The starting design was an 82-residue helical minibinder against a glutathione S-transferase from Actinomycetes, and it sat with its third helix across the target's surface. All structures and outcomes here are computed predictions, plausible but unverified by experiment.

Target sequence: MTELLHLTEPGLWEAALAAGVYEGSTRGRTLAEEGFIHCSLPEQLEAVAALVYGDHPGPLVVLVIDTELVDVPIRYEAPAPGAPEYPHLYGPLPTSAVVEVRPWAAA

Starting binder sequence: GHPLSEEELDEFYARGERIALEAIEELGSRGYSYDEIEREFERRLAALGREMDMAEEQYDYIARLMRHYLLMQYNLWKRANQ

Along that helix, Tyr61, Leu65 and Tyr69 lay against the target's Glu77–Ala80 stretch, and His68 met target Thr26, Glu34, Phe36 and His38. Binder Leu71, Met72, Asn75 and Leu76 covered a hydrophobic patch of target Leu51, Val52 and Tyr86. Salt bridges reached target Arg29, Glu34 and Asp55.

## Design 1

Glu17→Asp/Tyr69→Trp made a poorer predicted binder than the start. Tyr69 had rested on target Pro79 and Ala80, while Glu17 had grazed the same loop. The variant could not be placed reliably, so neither the shorter acid nor the larger ring could be singled out.

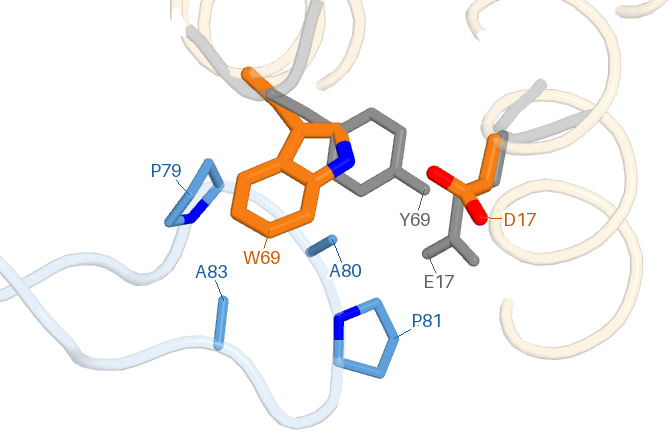
Tyr69→Trp and Glu17→Asp near target Pro79, Ala80 and Pro81, with old side chains gray, new ones orange and target residues blue. The close-ups each come from a single predicted structure, whose polar contacts are dashed; the description keeps to bonds found in a majority of the models.

## Design 2

Ser29→Gly/Tyr61→Arg also gave a poorer predicted binder. Ser29 had made no stable contact, but Tyr61 had packed against target Glu77 and hydrogen-bonded to it. Arginine can pair with glutamate in principle, yet no dependable binding arrangement emerged.

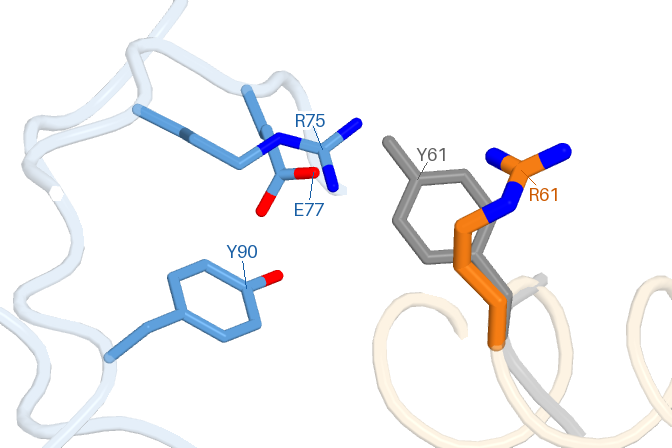
Tyr61→Arg beside target Arg75, Glu77 and Tyr90.

## Design 3

Glu17→Met/Ala63→Arg produced a better predicted binder and became the running best. Met17, on the first helix, packed against target Ala80, which glutamate had only brushed, while position 63 stayed off the interface. Binder His68 gained a hydrogen bond to target His38, and binder Met72 reached target Leu51. A nonpolar side chain plausibly suited the alanine- and proline-rich loop, although neither mutation was tested alone.

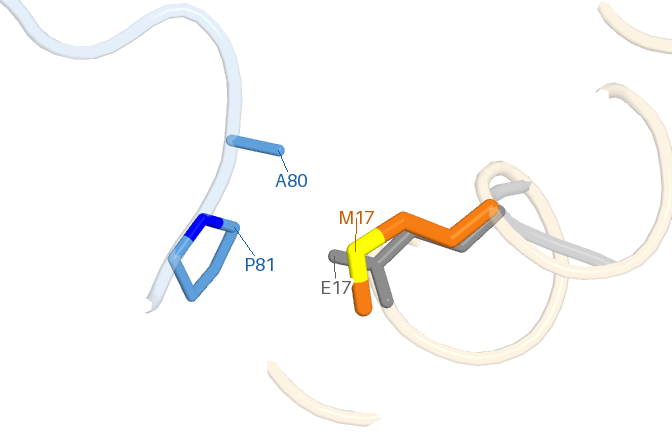
Glu17→Met beside target Ala80 and Pro81.

## Design 4

With Tyr13→Phe/Tyr69→Met/Met72→Val, the design was a far poorer predicted binder. The tyrosines had lined the target's Pro79–Pro81 loop, and Met72 had spanned target Leu51 and Tyr86. Trimming all three may have loosened the packing, but the variant's placement was too uncertain to tell.

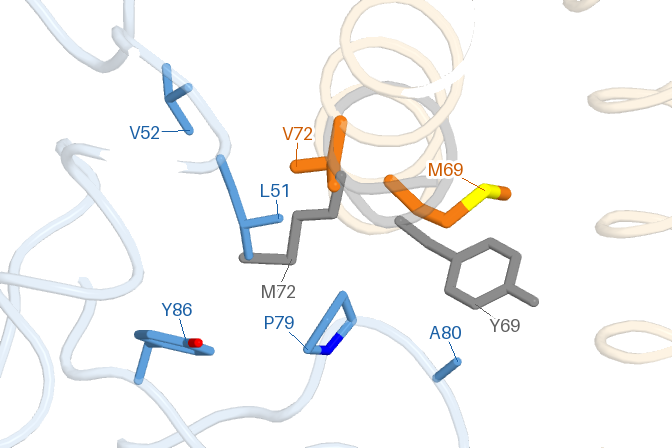
Met72→Val and Tyr69→Met near target Leu51, Pro79, Ala80 and Tyr86.

## Design 5

Asn75→Gln left predicted binding about the same and was not kept. The longer amide still lay against target Leu51 but lost the hydrogen bond to its backbone, suggesting that this bond was dispensable.

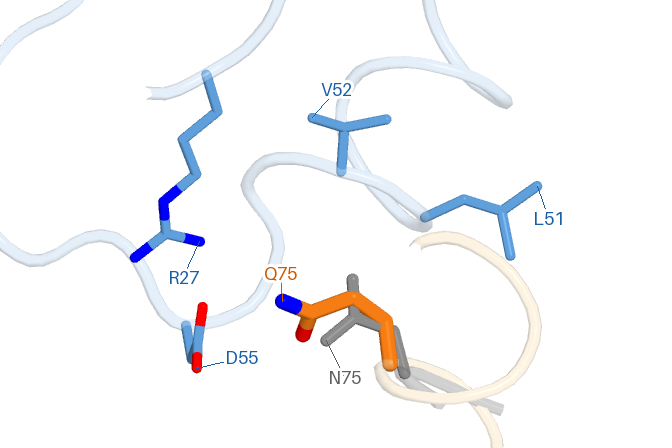
Asn75→Gln near target Leu51, Val52 and Asp55.

## Design 6

Asp60→Glu/His68→Met/Asn75→Tyr was a better predicted binder, and all three mutations were carried forward. Flexible Met68 gave up histidine's hydrogen bond but nestled among target Thr26, Phe36, His38 and Pro79. Tyr75 lay against target Arg27 and Val52 instead of Leu51, and position 60 remained out of contact. Broader nonpolar packing may explain the combined gain.

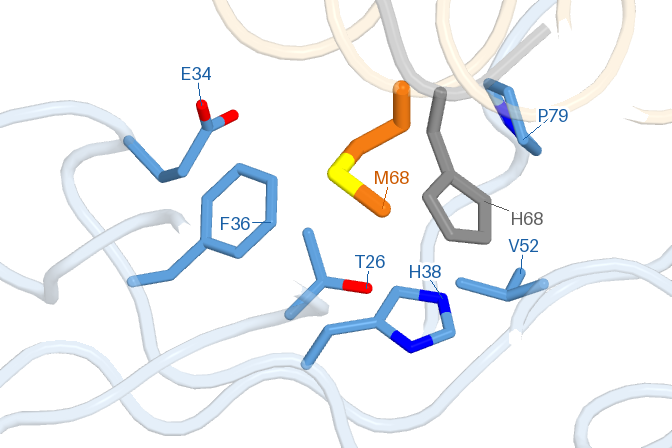
His68→Met among target Thr26, Phe36, His38 and Pro79.

## Design 7

Tyr75→Gln alone yielded a better predicted binder, the new running best. Gln75 returned to target Leu51 and hydrogen-bonded to target Asp55, and an unfavorable approach between binder Glu38 and target Glu34 disappeared. Glutamine had made no such bond in design 5, so its value apparently depended on its surroundings.

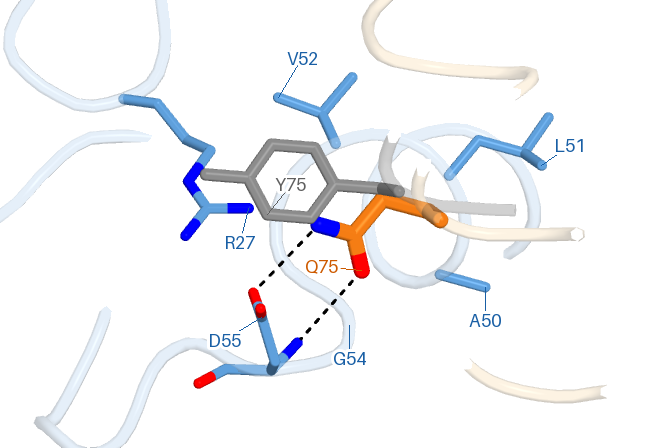
Tyr75→Gln near target Arg27, Leu51, Val52 and Asp55.

## Design 8

Glu38→Leu/Met66→Leu/Arg67→Leu resulted in a poorer predicted binder. Glu38 had formed a salt bridge with target Arg29, and Arg67 had engaged target Glu34 and the backbone of Glu33. The leucines only skimmed this charged region, probably a poor match for hydrocarbon side chains. Position 66 was marginal before and after.

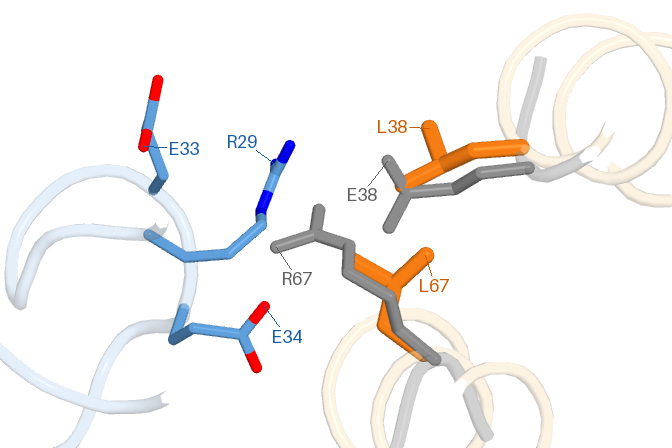
Arg67→Leu and Glu38→Leu near target Arg29, Glu33 and Glu34.

## Design 9

The single mutation Met68→Tyr made a poorer predicted binder. The ring reached target Val52 and Tyr86 but left Phe36. Meanwhile, binder Met72 lost target Pro79 and Tyr86, and binder Gln75 lost its bond to target Asp55. The bulky ring seemed to gain contacts at its neighbors' expense.

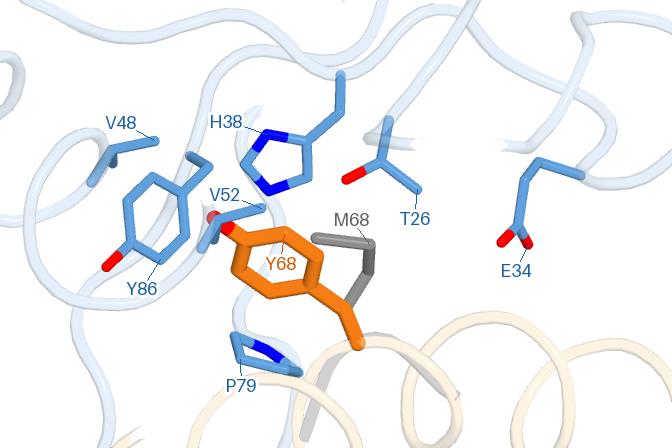
Met68→Tyr among target Thr26, His38, Val52, Pro79 and Tyr86.

## Design 10

Arg64→Phe/Met66→Gly/Met68→Asp/Tyr69→Arg was a much poorer predicted binder. No reliable complex emerged to show why. Arg64 had rested on target Glu34 and Gly35, and Met68 and Tyr69 on target Pro79. Charges at packing positions could have been costly, as could a helix-weakening glycine.

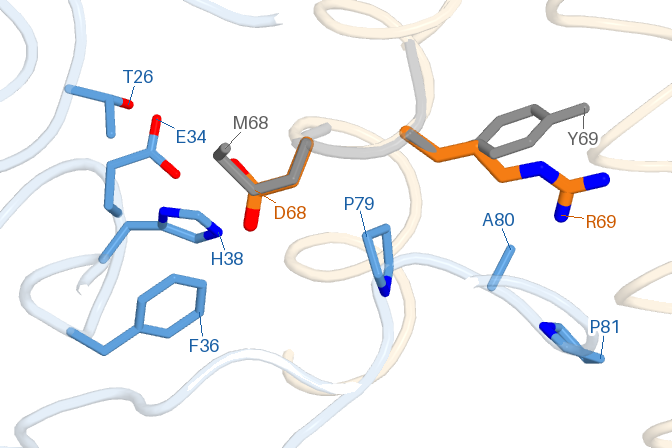
Met68→Asp and Tyr69→Arg, overlaid on the earlier design's pose, near target Phe36, His38, Pro79 and Ala80.

## Design 11

Arg79→Ile gave a comparable predicted binder and was not adopted. Arginine had by now only grazed target Ala50, and isoleucine made no lasting contact, so this position near the helix's end appeared to contribute little.

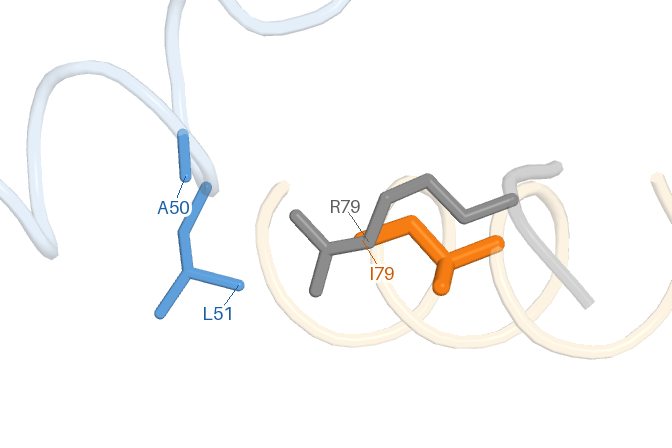
Arg79→Ile near target Ala50 and Leu51.

## Design 12

Asp53→Gly/Tyr69→Trp/Gln75→Tyr came out a poorer predicted binder. Trp69 kept tyrosine's contacts, and loop position 53 stayed clear of the target. Tyr75, however, traded target Leu51 and Asp55 for Arg27, and binder Glu38 again approached target Glu34. This reversal of design 7 probably contributed to the loss.

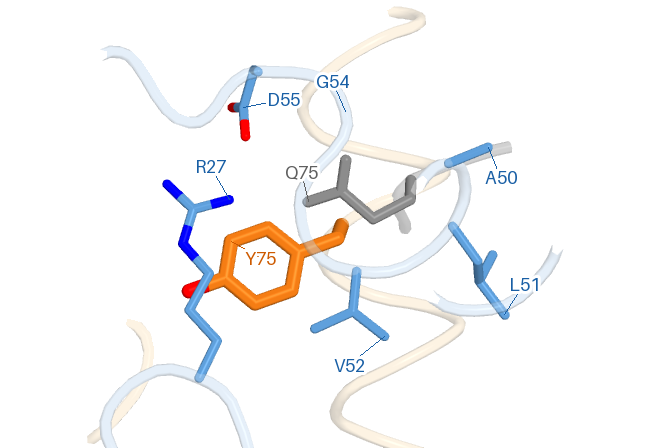
Gln75→Tyr near target Arg27, Leu51 and Asp55.

## Design 13

Combining Tyr69→Val/Gln75→Ile/Lys78→Asn made a far poorer predicted binder. Gln75 and Lys78 had both held target Asp55, through a hydrogen bond and a salt bridge respectively. Replacing both while shrinking position 69 may have weakened separate anchors, though the new contacts could not be established.

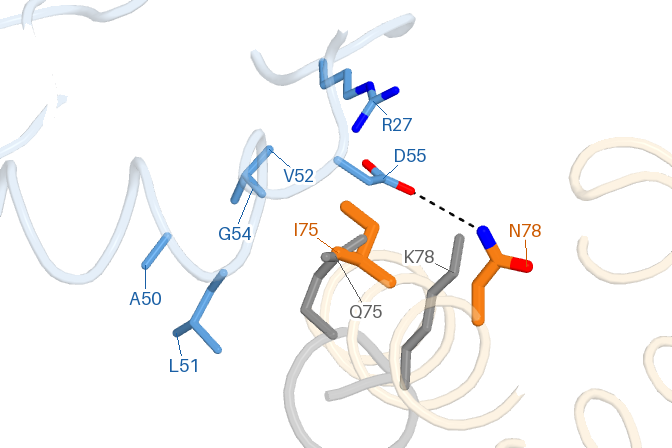
Gln75→Ile and Lys78→Asn near target Leu51, Val52 and Asp55.

## Design 14

Arg30→Glu/Met52→Phe/Met68→Phe/Leu71→Met was a poorer predicted binder. Phe68 shifted toward target Val52 and Tyr86, and binder Met72 and Gln75 lost the same contacts as in design 9, again suggesting crowding by a ring. Met71 also lost leucine's hold on target Val52. Binder positions 30 and 52 lay outside the interface.

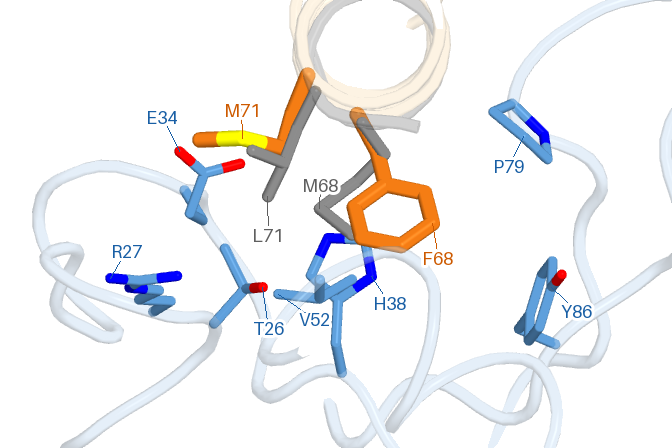
Met68→Phe and Leu71→Met near target His38, Val52, Pro79 and Tyr86.

## Design 15

After Met72→Phe, predicted binding was essentially unchanged, and methionine stayed. The ring retained target Leu51, Pro79 and Tyr86 and added Val52, while binder Met68 slipped off target Thr26. The patch seemed to accept either large hydrophobic residue.

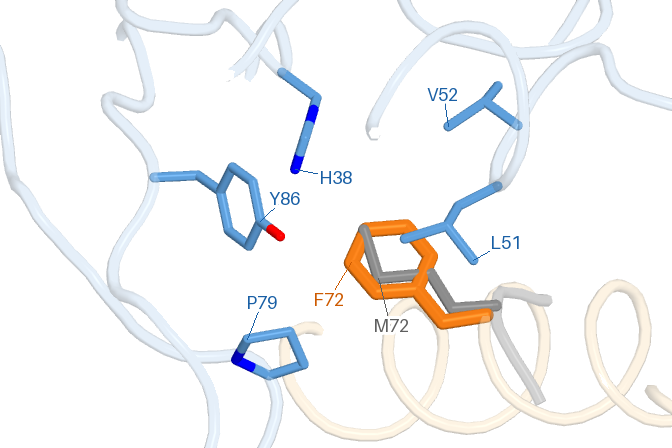
Met72→Phe among target Leu51, Val52, Pro79 and Tyr86.

## Design 16

Gly16→Ala/Glu38→Asp/Met68→Thr/Tyr69→Trp gave a better predicted binder and replaced design 7 as the running best. Asp38 preserved the salt bridge to target Arg29, Trp69 covered target Pro79 and Ala80, and the smaller Thr68 touched only target Pro79. These contacts did not explain the gain. Ala16, away from the target, may have steadied the first helix, but no mutation was isolated.

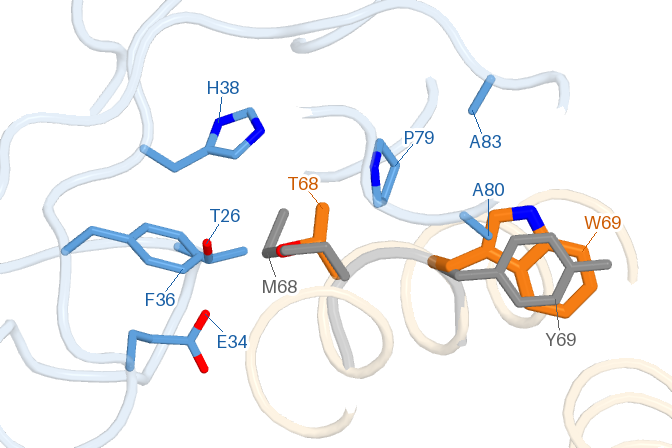
Met68→Thr and Tyr69→Trp near target Phe36, His38, Pro79 and Ala80.

## Design 17

Leu21→Gln/Met72→Phe/Gln75→Tyr produced a poorer predicted binder. Phe72 again added target Val52, but Tyr75 forfeited glutamine's hydrogen bonds to the side chain and backbone of target Asp55, a likely cost. Position 21 lay off the interface, though losing leucine there could have affected the binder's fold.

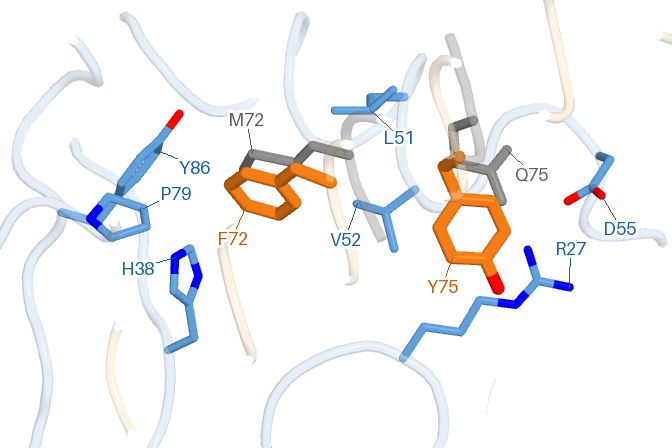
Gln75→Tyr and Met72→Phe near target Leu51, Val52, Asp55 and Tyr86.

## Design 18

With Tyr61→Pro/Leu76→Val/Lys78→Met/Arg79→Trp came a far poorer predicted binder. Pro61 lost tyrosine's hydrogen bonds to target Arg75 and Glu77, Val76 hardly reached target Leu51, and Met78 lost the salt bridge to target Asp55. Trp79 found no partner. Proline may also have distorted the third helix.

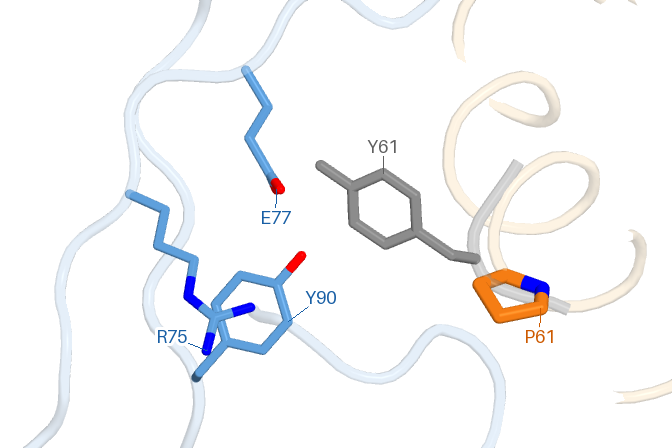
Tyr61→Pro beside target Arg75, Glu77 and Tyr90.

## Design 19

Tyr61→Arg by itself was about as good a predicted binder as the running best, and was not kept. Arginine retained none of tyrosine's contacts with target Arg75 and Glu77. They were apparently dispensable here, a caution against blaming their loss for designs 2 and 18.

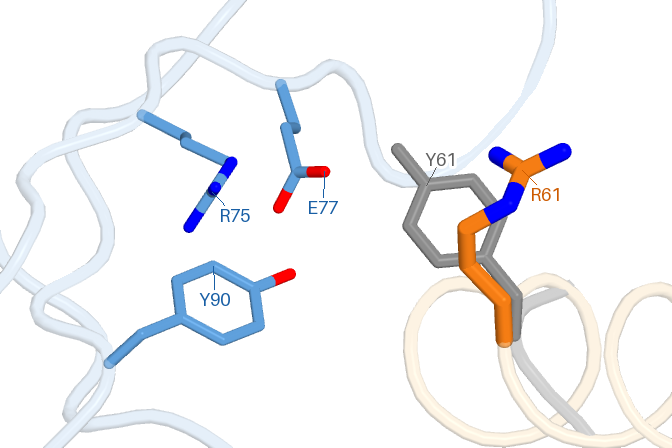
Tyr61→Arg near target Arg75, Glu77 and Tyr90.

## What the predictions favor

Design 16 was the best overall and a far better predicted binder than the start. It carried Gly16→Ala/Glu17→Met/Glu38→Asp/Asp60→Glu/Ala63→Arg/His68→Thr/Tyr69→Trp/Asn75→Gln.

Final binder sequence: GHPLSEEELDEFYARAMRIALEAIEELGSRGYSYDEIDREFERRLAALGREMDMAEEQYEYIRRLMRTWLLMQYQLWKRANQ

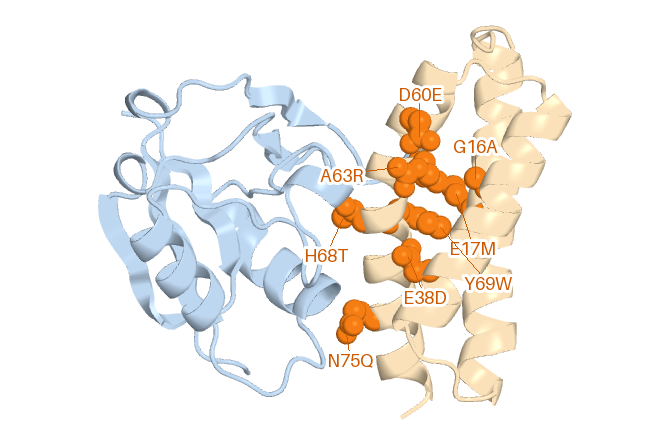
The final complex, with the target pale blue, the binder pale orange and side chains that differ from the start as orange spheres.

The binder's third helix carried most of the interface. The predictions favored nonpolar cover for the target's Pro79–Pro81 loop, supplied by Leu65 and an aromatic residue at 69, with Tyr13 and Met17 alongside. The target's Leu51, Val52 and Tyr86 patch suited binder leucines at 71 and 76 and methionine or phenylalanine at 72. Charged sites were best met by polar partners: binder Gln75 and Lys78 for target Asp55, and an acid at binder position 38 for target Arg29.

Binder positions 61 and 79 tolerated arginine and isoleucine respectively, and position 68 accommodated methionine or threonine. The predictions disfavored large rings at 68 and tyrosine in place of Gln75. Less certainly, because the mutations came in groups, they argued against removing salt bridges, putting charges at 68 and 69, or placing glycine or proline in the third helix.